Tuning a nanobody against a bacterial silencing factor, one variant at a time

The target is ribosomal silencing factor RsfS from bacteria: MERASADPRSPFATPFQLAQRAAALSSDKKSADIVILDLRELSSVTDFFVICSGRSDIQVRAICDHVTQELKAEGVVPLATEGVERGRWALLDFGDVVVHVFQEGVRRVFDLERLWLQAPRWTYESGSVIETAPV
The starting nanobody, with both chains numbered sequentially: EVQLQASGGGLVQPGGSLRLSCAASGIIVSDYIMSWYRQAPGKQREVVATIQPDGPTNYQDSVEGRFTISRDMAKNTVYLQMNSLKPEDTAVYFCNAIRILGSMKEYWGQGTQVTVSS

Structure prediction before any mutation:
């Protein structure tokens, strides 16, 4: 399947800027362990994952709602969403960026990041992204 | 049509063992993160074990060391070997397959009941 192209009318100049914005929005709702994975050399379907955690199903839903609402106000809507209502593993697919919001225990058992051990990655902390070594 | 057929549940005494099987058709199990979930009465469904497409496994803390997820590629089947069973392991167990290709492709099997009591 061909990789989705960036929407030419997107307010974000690059998919990485969209990923950074999604990370910041998840942090607004006290999401934990926010990681951005660069999949451009590893996946043909998306450019970046944003992976983060909530402590409860309620917080996972709140993170997802906030990210979706704020990005919509900025002109970006998801192509698909999955798992938001259950609040254990939610997926927000924006095309070039996919946001994964996990309940903490669920994240550990799935270990989604393992699929891309060589991916360049950043953590989001205190308003900044910090590049970290691949695991 | 994708089907995940879970089986192997039953009644067992504390300290006993069971092996659950999940026979898959319509998918190839090594293309998916294959998982076992369980749901006790009045509780939310929770993931207990996963096996990655490339083979590594992960376990919920409460079952690590007692449960082993594995697969047989020739039979396209995933197993959960459950040893040293405790009353707390009593639940309906479900097989799950997930692959992420921009959006999540997820399939669930029917549950199989595991009851641990004396």
């Amino acid at each position: 399947m061909e990789r989705a192209s960036a929407d030419p009318r997107s307010p974000f100049a690059t998919p990485f800027q969209l990923a950074q914005r999604a990370a910041a929005l998840s942090s607004d709702k006290k999401s934990a362990d926010i990681v951005i994975l660069d999949l451009r050399e590893l996946s043909s379907v998306t450019d970046f994952f944003v992976i983060c955690s909530g402590r409860s199903d309620i917080q996972v839903r709140a993170i997802c709602d906030h990210v979706t609402q704020e990005l919509k106000a900025e002109g970006v809507v998801p192509l698909a969403t999955e798992g938001v209502e259950r609040g254990r593993w939610a997926l927000l697919d924006f095309g070039d960026v996919v946001v994964h919001v996990f309940q903490e225990g669920v994240r550990r058992v799935f270990d989604l990041e393992r699929l891309w051990l060589q991916a360049p990655r950043w953590t989001y902390e205190s308003g900044s992204v910090i590049e970290t070594a691949p695991v | 049509e994708v089907q995940l057929q879970a089986s192997g549940g039953g009644l067992v005494q504390p300290g006993g063992s069971l092996r659950l099987s999940c026979a898959a058709s319509g998918i190839i199990v090594s293309d998916y993160i294959m998982s076992w979930y369980r749901q006790a009465p009045g509780k939310q469904r929770e993931v207990v074990a996963t096996i990655q497409p490339d083979g590594p496994t992960n376990y919920q803390d409460s079952v690590e060391g007692r449960f082993t997820i594995s697969r047989d590629m020739a039979k396209n089947t995933v197993y959960l070997q459950m040893n040293s069973l405790k009353p707390e392991d009593t639940a309906v167990y479900f097989c799950n397959a997930i692959r992420i290709l921009g959006s999540m492709k997820e399939y669930w099997g029917q549950g199989t009941q595991v009851t641990v009591s004396s």
Everything said here about structure and binding is computed by a prediction model, not measured, and real binding may differ.

1. The N58T variant, modelled in complex with the target, is seemingly a weaker binder, so the parent sequence stays as it is. Position 58 lies in the binder's CDR2, where Asn58 rests against Val109 of the target. With Thr58 the model no longer settles on a reliable placement, so there are no new contacts to compare. Thr is shorter and lacks the amide group of Asn, which may matter here, although Asn58 shows no hydrogen bond to the target.

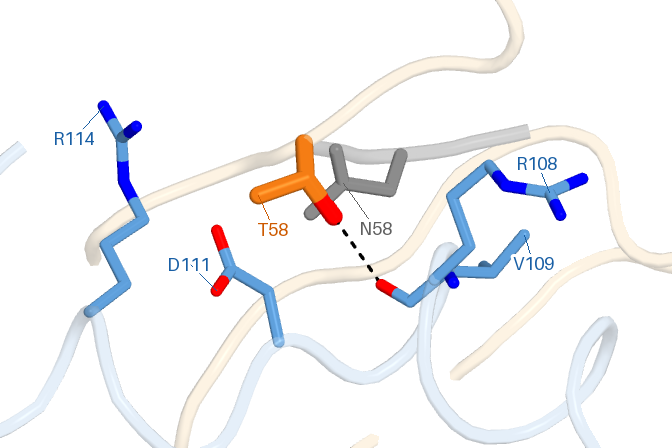
Close-up of N58T, with the old side chain in gray, the new one in orange and target residues including Val109 and Asp111 in blue. Here and below, any dashes link polar atoms that lie close in one sampled model; the description keeps to bonds found in a majority of the models.

2. Relative to the parent sequence, T50Y is predicted to bind worse, and it is not kept. Thr50, also in CDR2, is a small residue with two roles: its side chain hydrogen-bonds to the backbone of the target's Val109, and it packs against Val109 and Phe110. Tyr50 has no confidently predicted position. Tyr is much bulkier than Thr, so crowding is a plausible reason.

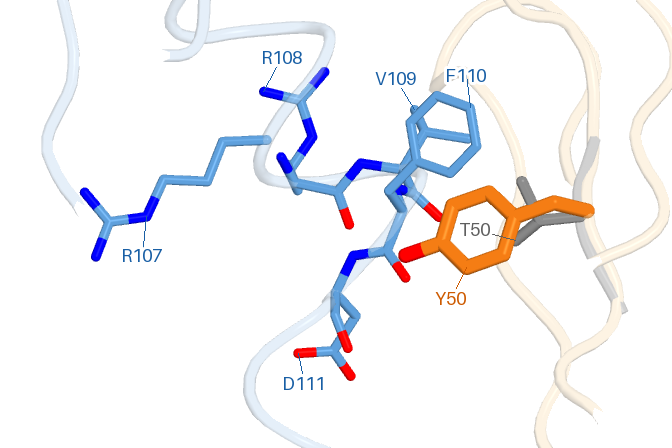
Close-up of T50Y, laid onto the parent pose, near target residues Val109 and Phe110.

3. Here is the call for I33K/L101I: predicted binding is sharply down, and the parent sequence is unchanged. Ile33, in CDR1, packs on the target's Phe110, while Leu101, in CDR3, only grazes Val45. The model gives no dependable pose for either replacement. Lys33 puts a positive charge where a greasy side chain met an aromatic ring, which probably costs binding, but the two changes are not tested apart.

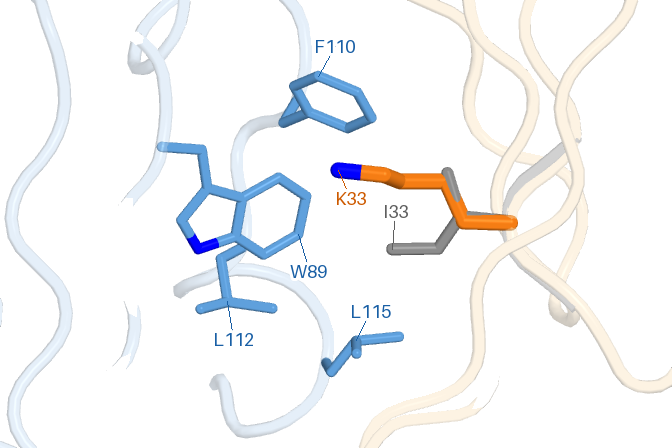
Close-up of I33K, laid onto the parent pose, near target residues Phe110 and Leu115.

4. Against the target, the Q52N variant is predicted to perform on par with the parent sequence, which is retained. In CDR2, the side chain of Gln52 hydrogen-bonds to the backbone of the target's Phe110 and Asp111 and packs on Arg114. The shorter Asn52 loses all of this and packs on Leu115 instead. The salt bridge between the binder's Asp54 and the target's Arg114 disappears too. These losses would suggest a weaker binder, so the contacts do not explain the tie.

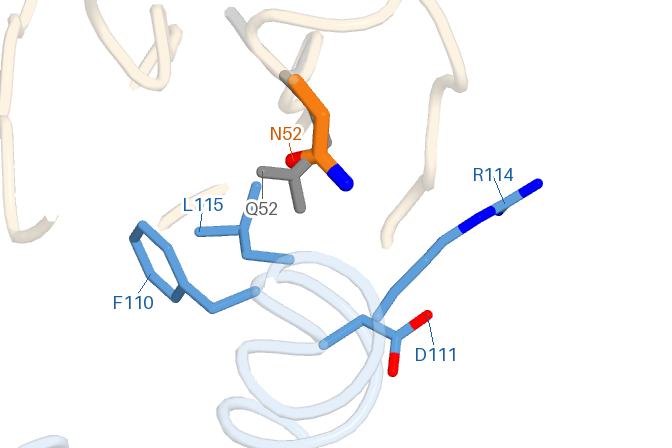
Close-up of Q52N, near target residues Phe110, Asp111, Arg114 and Leu115.

5. The I33V variant, modelled in complex with the target, is seemingly a weaker binder, and Ile33 remains. This CDR1 change keeps the side chain greasy and branched but makes it smaller. Ile33 packs on the target's Phe110; Val33 has no trustworthy modelled placement. The likely reason is that Val offers less surface to cover the ring.

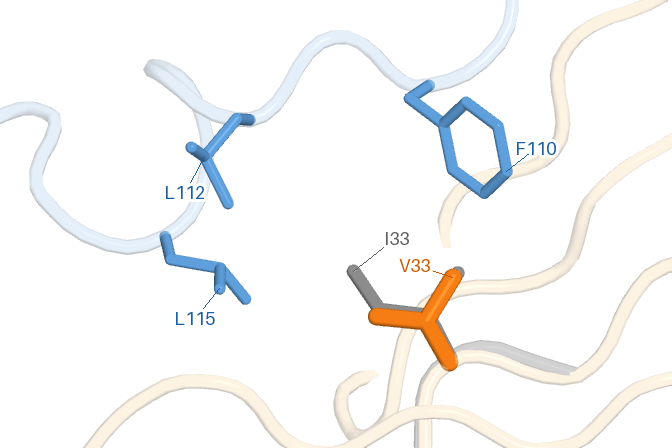
Close-up of I33V, laid onto the parent pose, near target residues Phe110, Leu112 and Leu115.

6. Relative to the parent sequence, T50W/I100V is predicted to bind worse, and neither change is carried forward. In CDR2, Thr50 has its hydrogen bond to the backbone of the target's Val109 and its packing on Val109 and Phe110. In CDR3, Ile100 packs on Trp89, His100 and Leu112 of the target. Neither new residue is placed with confidence. Trp50 may be too large for a site occupied by Thr, and Val100 is smaller than Ile, but the variant cannot say which change does the harm.

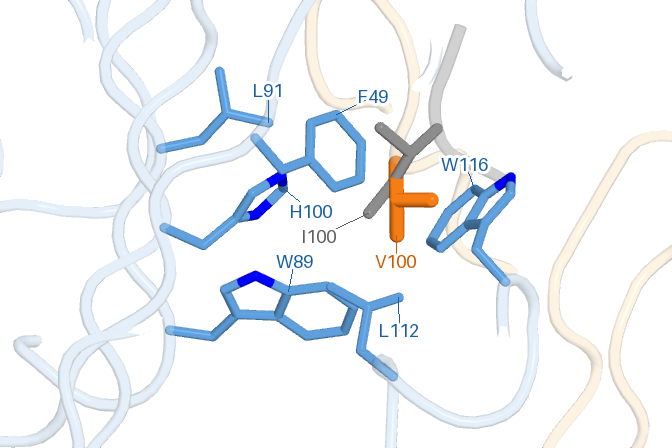
Close-up of I100V, near target residues Trp89, His100 and Leu112.

7. Here is the call for I33D: predicted binding is sharply down, so the parent sequence stands. The CDR1 residue Ile33 covers the target's Phe110 with a greasy side chain. Asp33 is shorter and negatively charged, and the model finds no firm position for it. A charge is probably a poor partner for that aromatic ring.

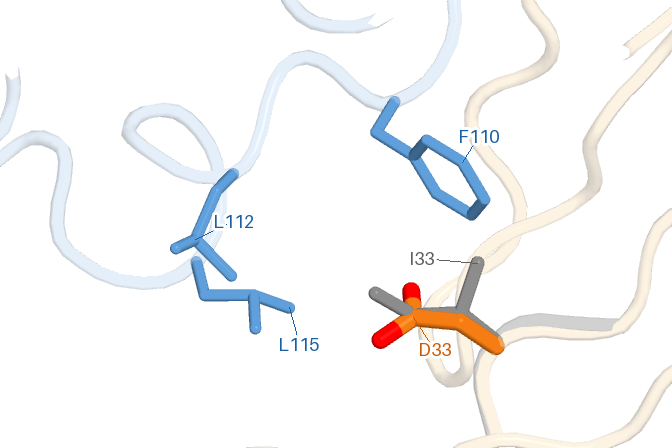
Close-up of I33D, laid onto the parent pose, near target residues Phe110, Leu112 and Leu115.

8. Against the target, the T50E/N58I/G102K variant is predicted to perform much worse than the parent sequence, and it is dropped. Two changes are in CDR2: Thr50 hydrogen-bonds to the backbone of Val109 and packs on Val109 and Phe110, while Asn58 packs on Val109. The third is in CDR3, where Gly102 has only slight contact with the target's Val45 and Val98. None of the three replacements is confidently placed. Glu50 and Lys102 both bring charge next to greasy target residues, a possible cause, but the three effects cannot be separated.

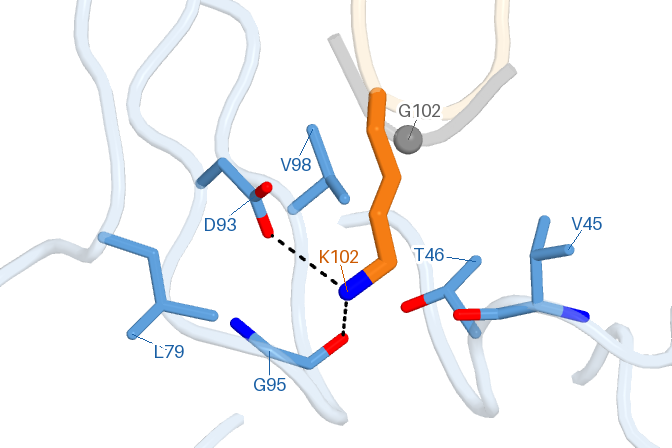
Close-up of G102K, near target residues Val45 and Val98.

9. The M104R variant, modelled in complex with the target, is seemingly a much stronger binder, and it becomes the new parent sequence. Met104, in CDR3, packs on the target's Glu82 and Leu91. Arg104 forms a salt bridge with Glu82, and its side chain hydrogen-bonds to the backbone of Trp89. Its own backbone also hydrogen-bonds to Glu82, and it packs on both residues. Elsewhere, the binder's Gln52 gains packing on Leu115. The gain probably comes from pairing a positive charge with the negative Glu82, which Met cannot do.

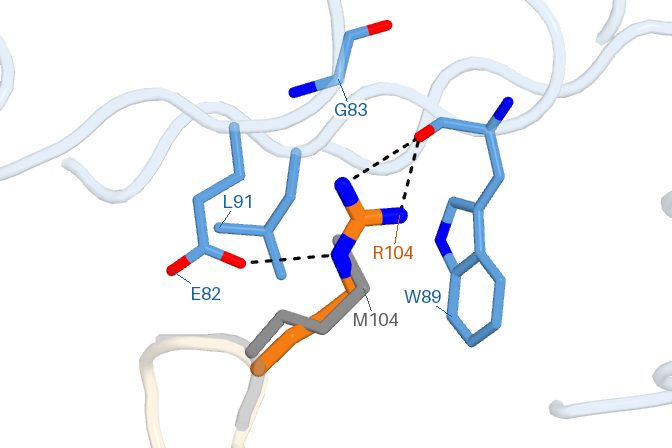
Close-up of M104R, near target residues Glu82 and Trp89.

10. Relative to the parent sequence, I98L/I100Y/S103L is predicted to bind better, and all three CDR3 changes are carried forward. Ile98 packs on the target's Trp89, and Leu98 reaches Phe110 as well. Ile100 packs on Phe49, Trp89 and His100; Tyr100 keeps Phe49 and His100, gives up Trp89, and adds Leu112 and Trp116. Ser103 has only faint contact with the target, whereas Leu103 packs on Val45. Some framework contacts fade, including those of Tyr37 and Val47 with Phe110. Added greasy surface is a reasonable explanation, but the share of each change is unknown.

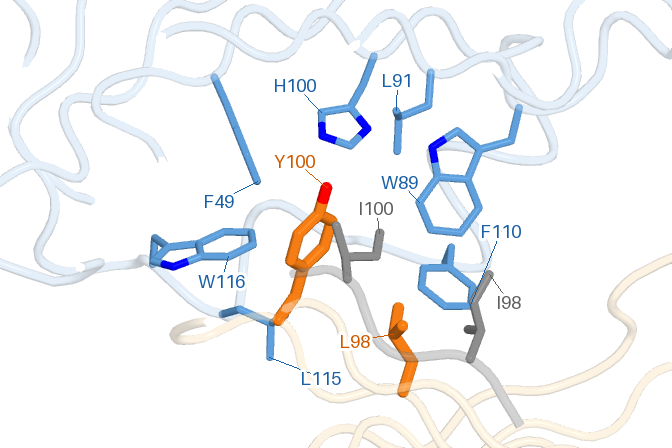
Close-up of I100Y and I98L, near target residues Phe49, Trp89, His100 and Phe110.

11. Here is the call for Y59F/Y100L: predicted binding is up, and this variant becomes the parent sequence. In CDR2, the backbone of Tyr59 hydrogen-bonds to the target's Arg108; Phe59 loses that bond and only skims Val109. In CDR3, Tyr100 packs on Phe49, His100, Leu112 and Trp116, whereas Leu100 exchanges Trp116 for Trp89. Around them, Val47 regains Phe110 and Leu103 gains Ala80. Leu100 may simply suit this mostly greasy patch better than the larger, more polar Tyr, but the two changes come together.

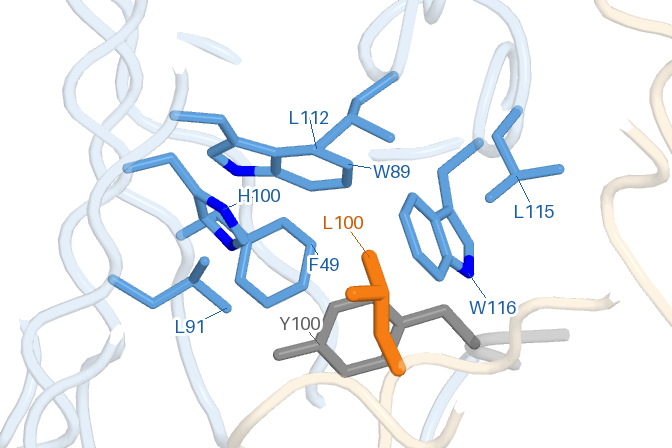
Close-up of Y100L, near target residues Phe49, Trp89, His100, Leu112 and Trp116.

12. Against the target, the N58R/L98W/R104M variant is predicted to perform much worse than the parent sequence, which is kept. In CDR2, Arg58 still packs on Val109 and gains a salt bridge with the target's Asp111, but it also sits near the like-charged Arg114. In CDR3, Trp98 keeps Trp89 and exchanges Phe110 for Leu112. Met104 packs only on Leu91, losing the salt bridge to Glu82 and the hydrogen bonds to Glu82 and Trp89. That loss is a likely contributor, since M104R alone is predicted to help, but the other two changes may also count.

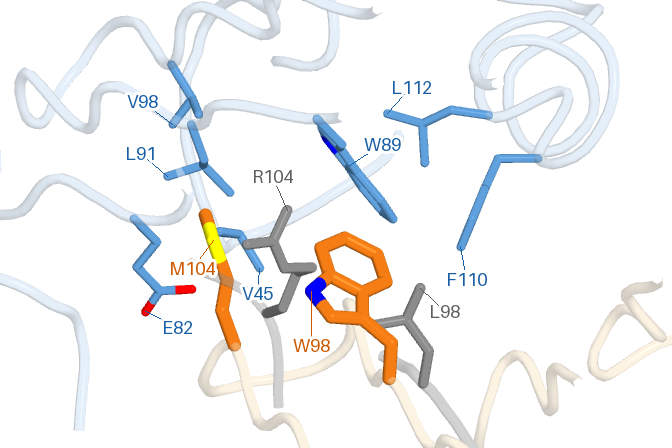
Close-up of R104M and L98W, near target residues Glu82, Trp89, Leu91 and Leu112.

13. The N58V/F59V/L103V variant, modelled in complex with the target, is seemingly a much weaker binder, and none of it is kept. In CDR2, Asn58 packs on Val109 and Phe59 hardly meets the target. In CDR3, Leu103 packs on Ala80, Thr81 and Glu82. None of the three Val residues has a reliable predicted position. Val is smaller than Leu and Phe and lacks the amide of Asn, so lost packing is plausible, though no single change can be blamed.

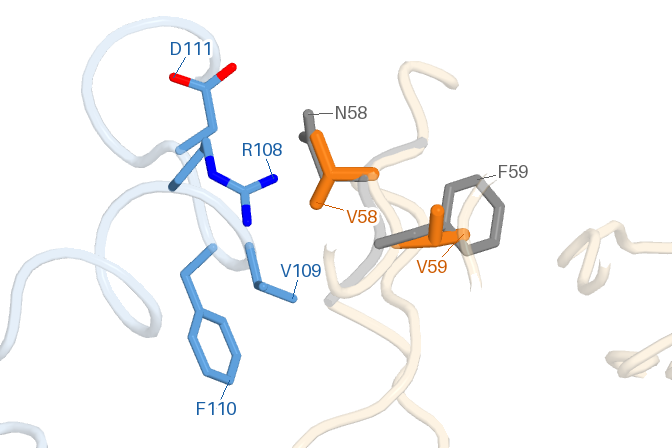
Close-up of N58V and F59V, laid onto the parent pose, near target residues Arg108 and Val109.

14. Relative to the parent sequence, T50I/L98G is predicted to bind much worse, and the parent sequence remains. In CDR2, Ile50 still packs on the target's Val109 and Phe110 but cannot make Thr50's side-chain hydrogen bond to the backbone of Val109. In CDR3, Leu98 packs on Trp89 and Phe110, while Gly98 has no lasting contact. The whole pose shifts, and Leu100 loses Trp89. Gly has no side chain to fill the space left by Leu, a likely part of the problem, but the two changes are not separated.

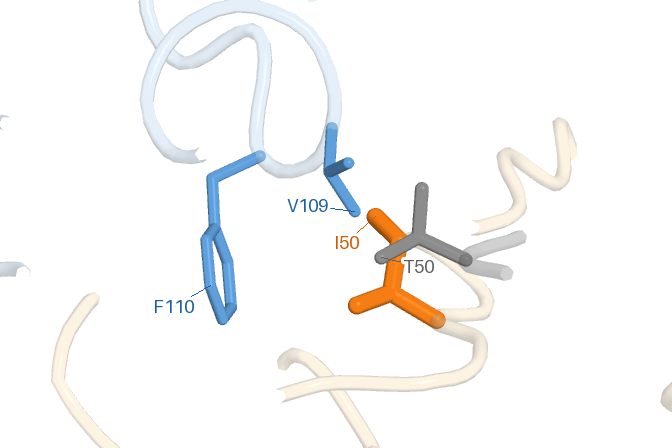
Close-up of T50I, near target residues Val109 and Phe110.

15. Here is the call for L100V/L103F: predicted binding is sharply down, and both Leu residues stay. In CDR3, Val100 keeps Phe49, Trp89 and Leu112 but loses His100. Phe103 leaves Ala80, Thr81 and Glu82 and packs on Val45. Nearby, the backbone of Arg104 loses its hydrogen bond to Glu82, and Ile33 moves from Phe110 to Leu115. Val may be too small and Phe too large for these positions, but the data cannot apportion the loss.

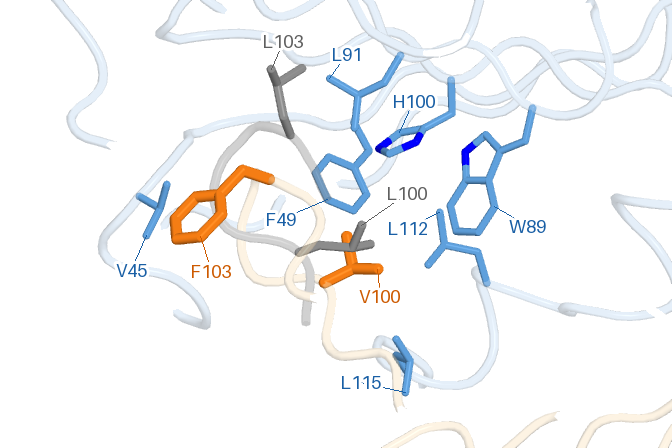
Close-up of L100V and L103F, near target residues Val45, Phe49, Trp89 and His100.

16. Against the target, the Q52H/P56T/L103T variant is predicted to perform much worse than the parent sequence, which is unchanged. In CDR2, His52 gives up Gln52's side-chain hydrogen bonds to the backbone of Phe110 and Asp111 for one to the backbone of Leu115. Thr56 loses Pro56's packing on Arg114. In CDR3, Thr103 scarcely meets Glu82, where Leu103 packs on Ala80, Thr81 and Glu82. The pose shifts, and Val47 loses Val109 and Phe110. The smaller, more polar Thr103 probably covers less greasy surface, but three changes act together.

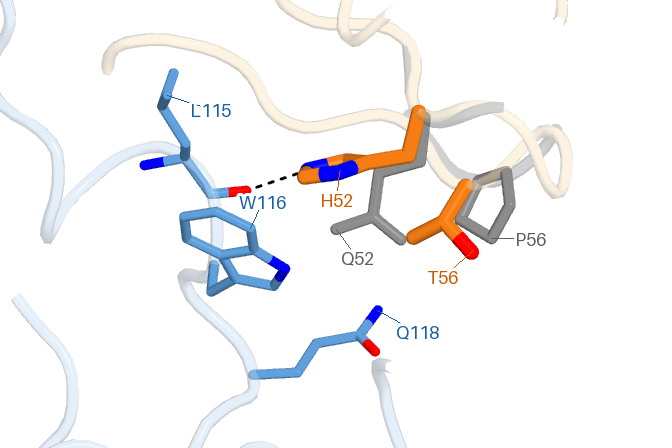
Close-up of Q52H and P56T, with the old binder laid onto the new pose, near target residues Leu115 and Trp116.

The best design is the variant that introduces Y59F/Y100L, predicted to be a much stronger binder than the start: EVQLQASGGGLVQPGGSLRLSCAASGIIVSDYIMSWYRQAPGKQREVVATIQPDGPTNFQDSVEGRFTISRDMAKNTVYLQMNSLKPEDTAVYFCNALRLLGLRKEYWGQGTQVTVSS

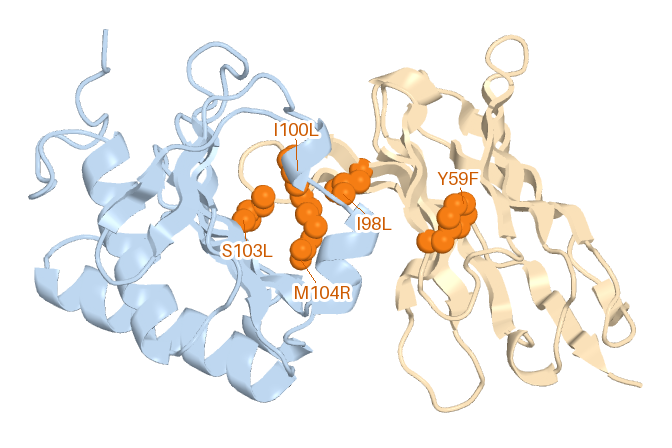
The whole final complex, with the target in pale blue, the binder in pale orange, and the side chains that differ from the start as orange spheres.

What this target wants from a binder, as far as the predictions favor anything, is a greasy core with a well-placed positive charge beside it. At position 104, Arg is the clearest lesson: introduced alone, it brings a large predicted gain, apparently by pairing with the target's Glu82. Position 33 favors Ile against Phe110. The smaller Val and the charged Asp are each predicted to do worse alone, and so is Lys alongside another change.

At position 50, the predictions favor Thr, small enough to fit and able to hydrogen-bond to the backbone of Val109. Tyr alone is predicted to do worse, and Trp, Glu and Ile all appear in losing combinations. Position 58 favors Asn: Thr alone scores as a predicted loss, and Ile, Arg and Val fail in company. Position 52 is less clear, since Asn is predicted to match Gln in the starting design, while His is tested only with other changes.

In CDR3, Leu at positions 98, 100 and 103 belongs to the best design and covers Trp89, Phe110, Phe49 and Ala80, among others. Replacements there arrive only in combinations, so their individual worth remains uncertain. The course the predictions favor is to keep these greasy contacts, avoid charge at position 33 and bulky aromatics at position 50, and preserve Arg104.